The target was a polyketide cyclase from Mycobacteriaceae.

Target sequence: MSNKLRSVEGSSPCSAPAETVWAVWTDPSAWPGEVIEMGSVNGDFAVGSRVGVKVKGGVKTYSTLTRVERPSIWTSVTKFPGLTLTYEHTIEPHEAGTLLTERVIMGGAFAGVAHLALRRNLRETFTAVTGYIGQLAESRLPR

Starting antibody Fv, with VH and VL each numbered sequentially: VH: QVQLQQPGSELVRPGASVKLSCKASGYDLTNKLVHWVKQRPGQGLEWIGNIYSPLNNANYNEKFKRKATLTVDTSSNTAYMELSSLTSEDSAVYFCTVGALEYWGQGTSVTVSS VL: DVVMTQTPLSLPVSLGDQASISCRSSQSLLTSNGVSYLHWYLQKPGQSPKLLIYKVSDRASGVPDRFSGSGSGTDFTLKISRVEAEDLGVYFCSQHKGKYVTFGGGTKLEIK

This is the structural model for those sequences.
């Protein structure tokens, strides 16, 4: 396998402030609705905790929090034999207010195959999920 | 200055459909939520749903899932709500609103009569 | 869904009186950041609703300081310290915590 980094991302802007986006995105119990079927965390939303998510039409996935830096970034990792998936969730300033990005970085022997097989679906999913989380945040405050 | 322009009234027959428009000026609907709210005469406000362009991502109050269809045309900066299978229960004023319900249109009065 | 209950349904006052309107939610509106997403609107006859108070207690731009909001969790109150003629109309609370917005049934503020 080549030593090339493989990643996929999707982004959506919203008008909510970063702290409001953060509050929604780090509270999995608020996620269920039209796009996300299930969200969970075992304990505090902190490094070492396990986050579960099921996007409608997808499978349940679990990942372990590795970085939680309010209000700008949280990351998590899922490991399989030969494949490591590192998820990055970033909140950045944007002209419309705030830009939400979800990105996965694929490593390991199967990263190239996983990237080819999943990139379109993940790009579409991350764009839909970031849009949905942004909608939840926007609906909380007049601005 | 944010303005949401809605037609003043629509007269429709039972069983028909109507498509209500909400044209924004001073506010770009691209990447914004547009909400719709129903108010029957002498009654309170009911949230119908919202839509987020460009994802065409709509959330509906369960009561309205089979009644309303929300769309946004970003090229004309206009949001739409289509109401189907109209009955007298659908006679009401319908508002569009943006900015987490800070800016409101003046409402369209829909009258369903035979 | 979160049910919002307003009391009273009608509140007759004399000009210059204090007025107090209650809004109660079927579930806590408190979120992990300590904020309750509860807002108040005034709708005058023939007009669309106008935002008065957001986040329980923050006044919207241009709203006089005789309007104040308070509460947390499930119980919220809008107070008007001295009612003026321009304050008459129907007041609504709304909750914005979840993916849906829900409104209270409204309180008509009217002259005795």
């Amino acid at each position: 396998m080549s030593n090339k980094l493989r990643s996929v991302e999707g982004s959506s802007p919203c008008s909510a402030p970063a702290e409001t986006v953060w509050a929604v995105w780090t509270d999995p119990s608020a996620w269920p609705g039209e796009v996300i079927e299930m969200g969970s965390v075992n304990g505090d939303f902190a490094v070492g905790s396990r986050v579960g998510v099921k996007v409608k039409g997808g499978v349940k996935t679990y990942s372990t929090l590795t970085r939680v830096e309010r209000p700008s970034i949280w990351t998590s990792v899922t490991k399989f034999p030969g494949l490591t998936l590192t998820y990055e969730h970033t909140i950045e300033p944007h002209e419309a207010g705030t830009l939400l990005t979800e990105r996965v970085i694929m490593g390991g022997a199967f990263a190239g195959v996983a990237h080819l097989a999943l990139r379109r679906n993940l790009r579409e999913t991350f764009t839909a999920v970031t849009g949905y989380i942004g909608q939840l945040a926007e609906s909380r405050l007049p601005r | 200055q944010v303005q949401l322009q809605q037609p003043g009234s629509e007269l429709v027959r039972p069983g028909a459909s109507v498509k209500l428009s909400c044209k924004a000026s001073g506010y770009d609907l691209t990447n914004k939520l547009v909400h719709w709210v129903k108010q029957r005469p002498g009654q309170g406000l009911e949230w119908i749903g919202n839509i987020y362009s460009p994802l065409n991502n709509a959330n509906y109050n369960e009561k309205f899932k089979r009644k309303a269809t929300l769309t946004v045309d970003t090229s004309s900066n206009t949001a739409y709500m289509e109401l189907s299978s109209l009955t007298s229960e659908d006679s009401a004023v319908y508002f569009c609103t943006v900015g987490a319900l800070e800016y409101w249109g003046q409402g369209t009065s829909v009258t369903v009569s035979s | 869904d979160v049910v919002m209950t307003q009391t009273p349904l009608s509140l007759p006052v004399s000009l210059g009186d204090q007025a107090s309107i209650s809004c109660r939610s079927s579930q806590s509106l408190l979120t992990s950041n300590g904020v309750s997403y509860l807002h108040w609107y005034l709708q005058k006859p023939g007009q669309s609703p106008k935002l008065l108070i957001y986040k329980v207690s923050d006044r919207a731009s241009g709203v006089p300081d005789r309007f104040s909001g308070s509460g947390s969790g499930t119980d919220f109150t809008l107070k008007i310290s001295r009612v003026e003629a321009e304050d008459l109309g129907v007041y609504f609370c709304s909750q914005h915590k979840g993916k849906y917005v829900t409104f209270g049934g409204g309180t008509k503020l009217e002259i005795k």

All structures were computed, and changes in binding reflect a model's assessment of each interface, not measurements.

The first mutant combined VH L55T and N57L in CDR-H2 with VL Y37D in CDR-L1. VH L55 had rested on target G131, VH N57 had grazed V35 and Q135, and VL Y37 had lain against R140 and L141. It ranked lower than its parent, the starting design. No reliable pose emerged, though losing an aromatic ring beside the target's leucine may have hurt.

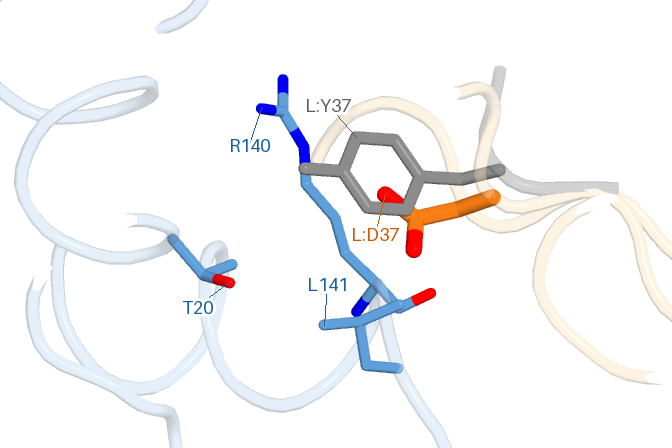
VL Y37D overlaid on the parent's pose near target T20, R140 and L141, with the old side chain gray, the new one orange and the target blue. These views use one predicted model apiece and draw its polar contacts as dashes; the discussion ignores those that don't recur across predictions.

VH G99W in CDR-H3 was paired with VL T31R in CDR-L1. The glycine had skimmed the target's tail, L141 to R143, and the threonine had brushed R140. Predicted affinity was lower. The pose was uncertain, but tryptophan might have crowded the tail, and arginine might have repelled R140.

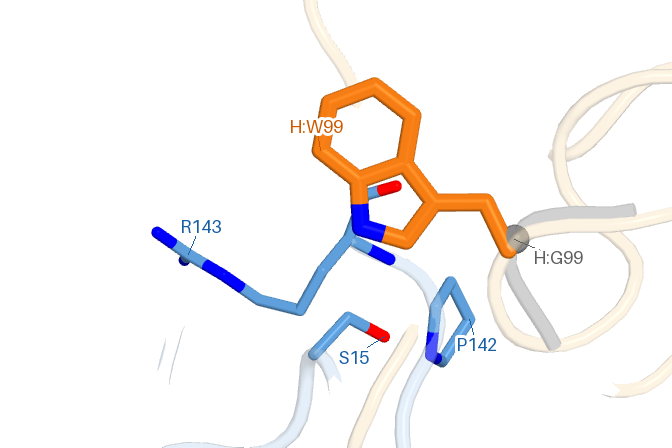
VH G99W overlaid on the parent's pose near target S15, P142 and R143.

Next came VH G99E and A100V with VL Y37G. Beside the lightly engaged VH G99, A100 had nestled against target S139, L141 and P142, while VL Y37 covered R140 and L141. This mutant ranked lower, without a dependable pose. A branched valine may have been too large for the alanine's niche.

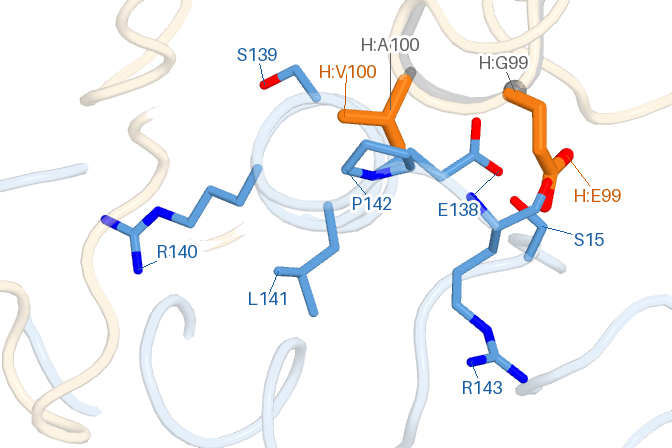
VH A100V and G99E overlaid on the parent's pose near target S15 and E138 to R143.

VL T31A and N33D changed CDR-L1, where the threonine had brushed target R140 and the asparagine had leaned on A23. Predicted affinity was far higher, and this became the parent. VL D33 still met A23, and VL A31 only grazed A23 and R140, but the pose shifted: the backbones of VH N31 and L33 now hydrogen-bonded to target Q135, and VH N50 to E34. The local contacts did not explain the gain, which may have come from this repositioning.

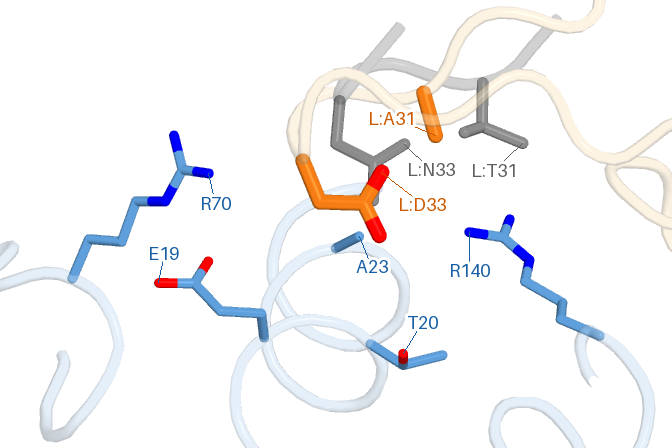
VL N33D and T31A near target T20, A23, R70 and R140.

Another mutant carried VH Y52F and G99S with VL S32D. In CDR-H2, Y52 had touched target E34, V35 and the C-terminal helix, hydrogen-bonding to the Y132 backbone. VH G99 had skimmed E138 and S139, and the VL S32 backbone had bonded to R70. It ranked far lower. VH S99 reached the R143 backbone, but VL D32 merely grazed T26, and VH F52 retained only G131 and Q135 in a shifted pose. The missing tyrosine hydroxyl was one plausible cause.

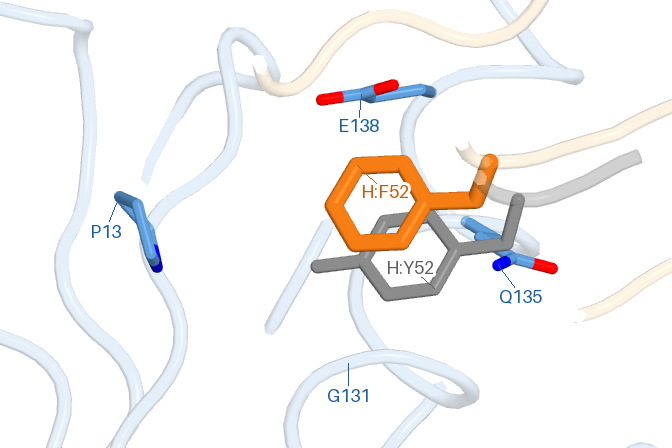
VH Y52F near target P13, G131 and Q135, with the parent overlaid on the new pose.

VH K32R, VH N57V and VL Y37V replaced a CDR-H1 lysine salt-bridged to target E138, an asparagine bonded to the E34 backbone, and the tyrosine over R140 and L141. Predicted affinity came out lower. The arginine preserved the salt bridge, so suspicion fell on the valines: VH V57 could not form the hydrogen bond, and VL V37 no longer reached L141.

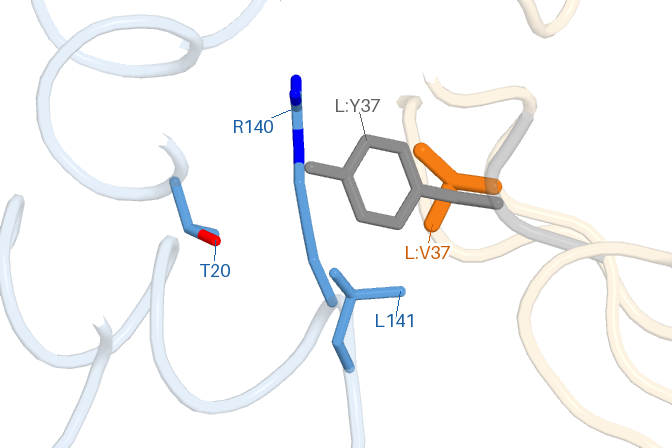
VL Y37V near target T20, R140 and L141.

VL A31T and D33N restored the original residues beside target A23, alongside VH E102D in CDR-H3, where glutamate had contacted P142 and bonded to the R143 backbone. The mutant ranked far below the parent. VL N33 barely reached A23, and the shorter VH D102 lost the backbone bond. This fitted the CDR-L1 pair being useful, although the VH substitution could have shared the blame.

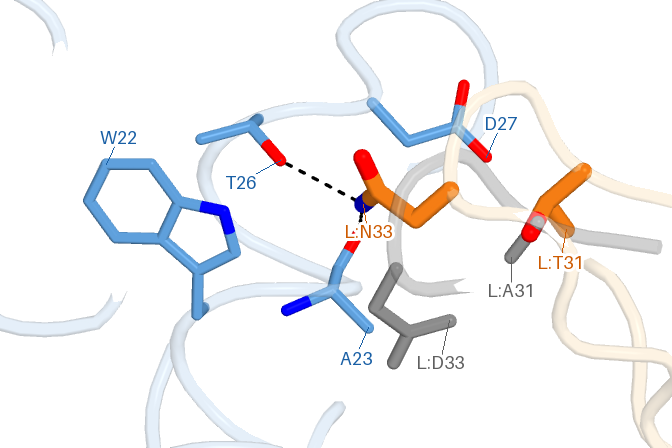
VL D33N and A31T near target A23, T26 and D27, with the parent overlaid on the new pose.

VL Y37G, Y54F and K99Y altered the tyrosine over target R140 and L141, a framework tyrosine on P142, and a CDR-L3 lysine grazing P32. The ranking was essentially unchanged. As the pose shifted, VL G37 gave up most of its contact, VL F54 stayed on P142, and VL Y99 settled on P32 and G33. New packing may have offset the lost ring.

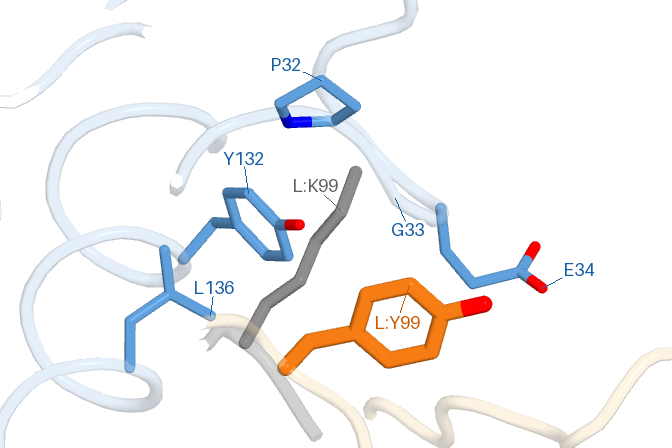
VL K99Y near target P32, G33 and E34, with the parent overlaid on the new pose.

VH L55F and N57F came with VL Y54P. The leucine had brushed target V35, the asparagine had bonded to the E34 backbone, and the tyrosine had rested on P142. Predicted affinity held about level. Both phenylalanines met target A128, VH F57 also reached V35, V129 and Y132, and the proline kept P142. Hydrophobic contact seemed to compensate for lost hydrogen bonding.

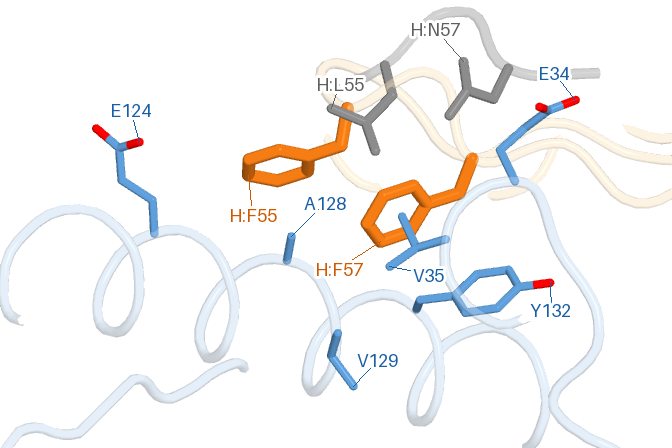
VH N57F and L55F near target V35, A128, V129 and Y132.

VH S53E in CDR-H2 and VL A60F in CDR-L2 changed residues with no stable target contact, while VL K99Q replaced the lysine grazing target P32. This mutant ranked higher and became the parent. In a shifted pose, VL Q99 touched G33, E34 and Y132 and bonded to the E34 backbone, VL F60 met P142, and VH E53 remained unengaged. Either VL substitution could have helped, since a neutral amide suits exposed backbone and an aromatic ring suits proline.

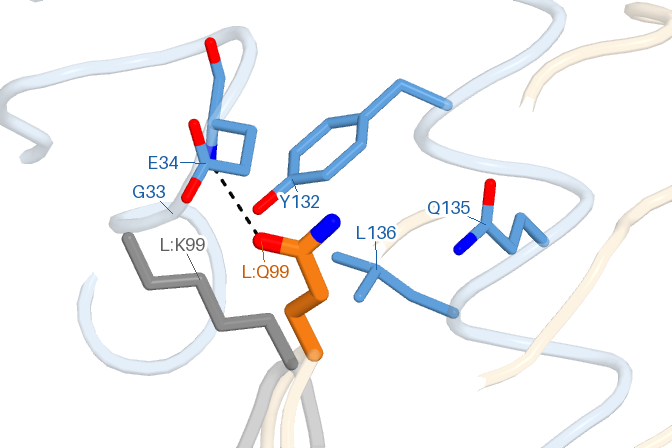
VL K99Q near target G33, E34 and Y132, with the parent overlaid on the new pose.

VL Q99K then undid the glutamine at target G33, E34 and Y132. It was joined by VH E102D, at the residue touching P142 and R143, and VL S36A, at an unengaged CDR-L1 serine. Predicted affinity was lower. The lysine touched only P32 and the aspartate only P142, so lost bonds to the target backbone were a likely cost.

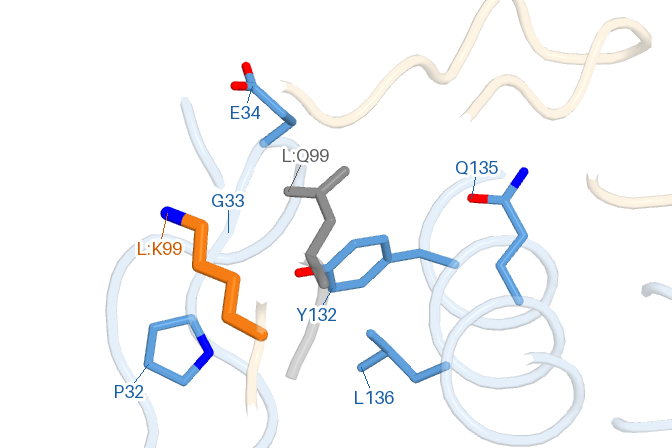
VL Q99K near target P32, G33, E34 and Y132.

VH A58T, VH G99E and VL Y100F changed an unengaged CDR-H2 alanine, the glycine skimming target E138 and S139, and a CDR-L3 tyrosine brushing G33 and E34. The combination ranked higher and was carried forward. VH E99 hydrogen-bonded to S15 and salt-bridged to R143, which perhaps outweighed the like charge of nearby E138. VL F100 settled on G33, and VH T58 grazed E34. The earlier decline with VH G99E may therefore have reflected its companions or its different parent.

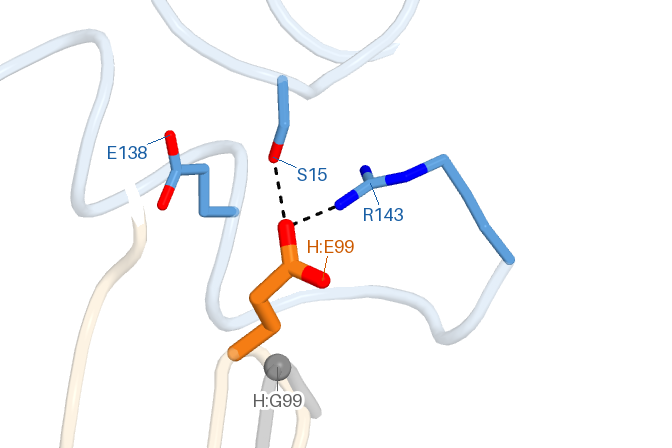
VH G99E near target S15, E138 and R143.

VH Y52N was combined with VL Y54L and G98K. VH Y52 had bonded to the target P13 backbone and covered G131 and Q135, VL Y54 had rested on P142, and VL G98 in CDR-L3 had skimmed A30, L136 and S139. Predicted affinity was much lower. VL L54 kept P142, VL K98 bonded to the S29 backbone, and VH N52 to E138. The asparagine lost P13 and G131, suggesting that the tyrosine's reach mattered.

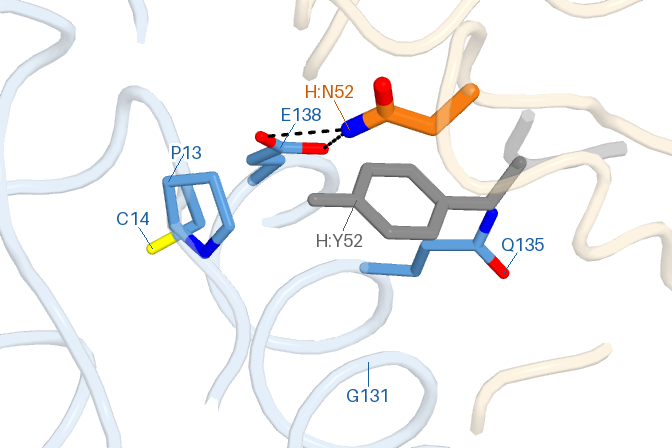
VH Y52N near target P13, G131, Q135 and E138.

VH Y52H and E99R replaced that same tyrosine and the glutamate linking target S15 and R143. The mutant ranked far lower. The histidine kept only Q135, while the arginine lay against R143, probably turning attraction into repulsion.

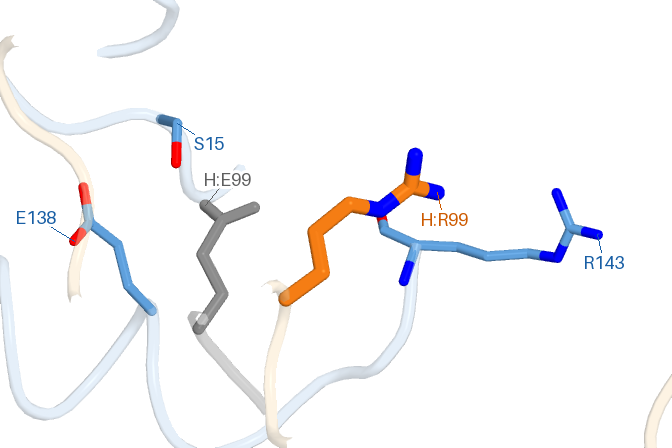
VH E99R near target S15, E138 and R143.

VH L55Y and N57M came with VL A31H. The leucine had touched target T127, the asparagine had bonded to Q135 and the A128 backbone, and the alanine had grazed D27 and R140. Predicted affinity fell far below the parent's. VH Y55 bonded to S12 and VL H31 to the A23 backbone, while VH M57 packed against V35, Y132 and Q135 without hydrogen bonds. VH N59 also lost Y132, so disrupted polar contacts along the helix may have dominated.

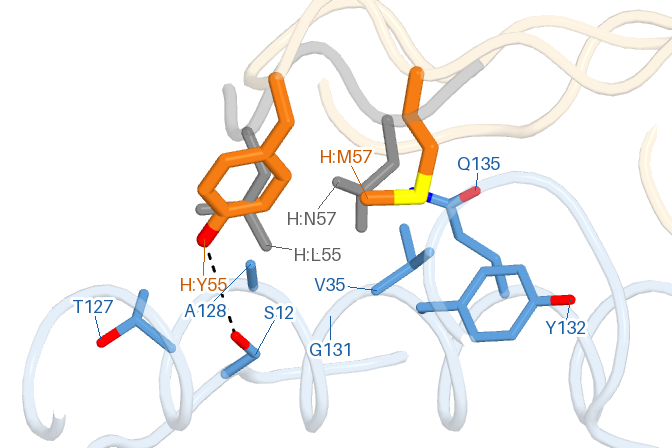
VH N57M and L55Y near target S12, T127, A128, Y132 and Q135.

VH E99N, A100H and E102Q reworked CDR-H3. VH E99 had linked target S15 and R143, VH A100 had bonded backbone to backbone with E138 and touched S139, L141 and P142, and VH E102 had rested on P142. This ranked much lower. The histidine bonded to the E138 and R140 backbones but lost P142, and both amides disengaged. Removing negative charge near R143 probably contributed.

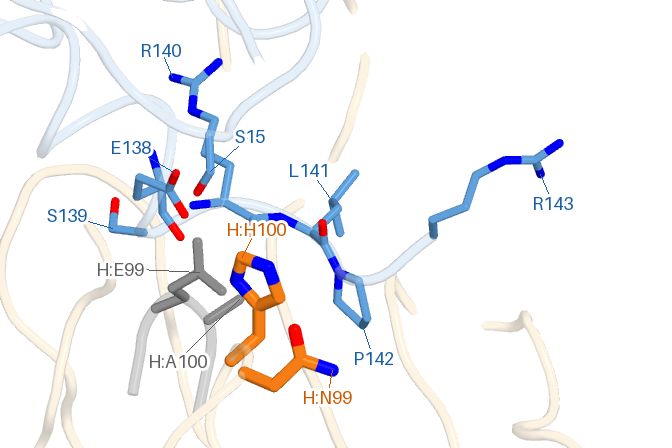
VH A100H and E99N near target S15 and E138 to R143.

The best design carried VH S53E, A58T and G99E with VL T31A, N33D, A60F, K99Q and Y100F. It ranked far higher than the start, with a confidently modelled interface.

Its sequence: VH: QVQLQQPGSELVRPGASVKLSCKASGYDLTNKLVHWVKQRPGQGLEWIGNIYEPLNNTNYNEKFKRKATLTVDTSSNTAYMELSSLTSEDSAVYFCTVEALEYWGQGTSVTVSS VL: DVVMTQTPLSLPVSLGDQASISCRSSQSLLASDGVSYLHWYLQKPGQSPKLLIYKVSDRFSGVPDRFSGSGSGTDFTLKISRVEAEDLGVYFCSQHKGQFVTFGGGTKLEIK

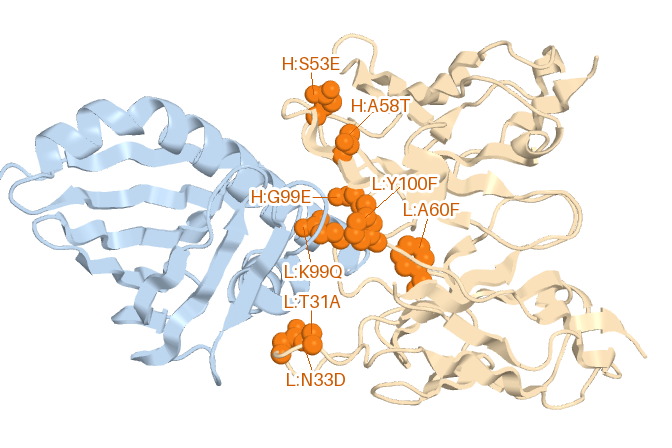
The final complex, with the target pale blue, the binder pale orange and substituted side chains as orange spheres.

The predictions favored a binder that gripped the target's C-terminal helix and tail, though substitutions always came in groups, leaving individual credit uncertain. At the tail, they favored glutamates at VH 99 and 102, a small alanine at VH 100, and aromatic rings at VL 37 and 60 against target R140 to P142. Along the helix, they favored tyrosine at VH 52 and a hydrogen-bonding asparagine at VH 57. Glutamine at VL 99 suited the target's P32 to E34 loop, and VL A31 with D33 suited the edge near A23.

VL 54 tolerated phenylalanine or proline, and lost packing at VL 37 or lost bonding at VH 57 could apparently be offset by new aromatic contacts. The predictions argued against replacing VH Y52, enlarging VH A100, shortening or neutralizing VH E102, or placing positive charge beside target R143.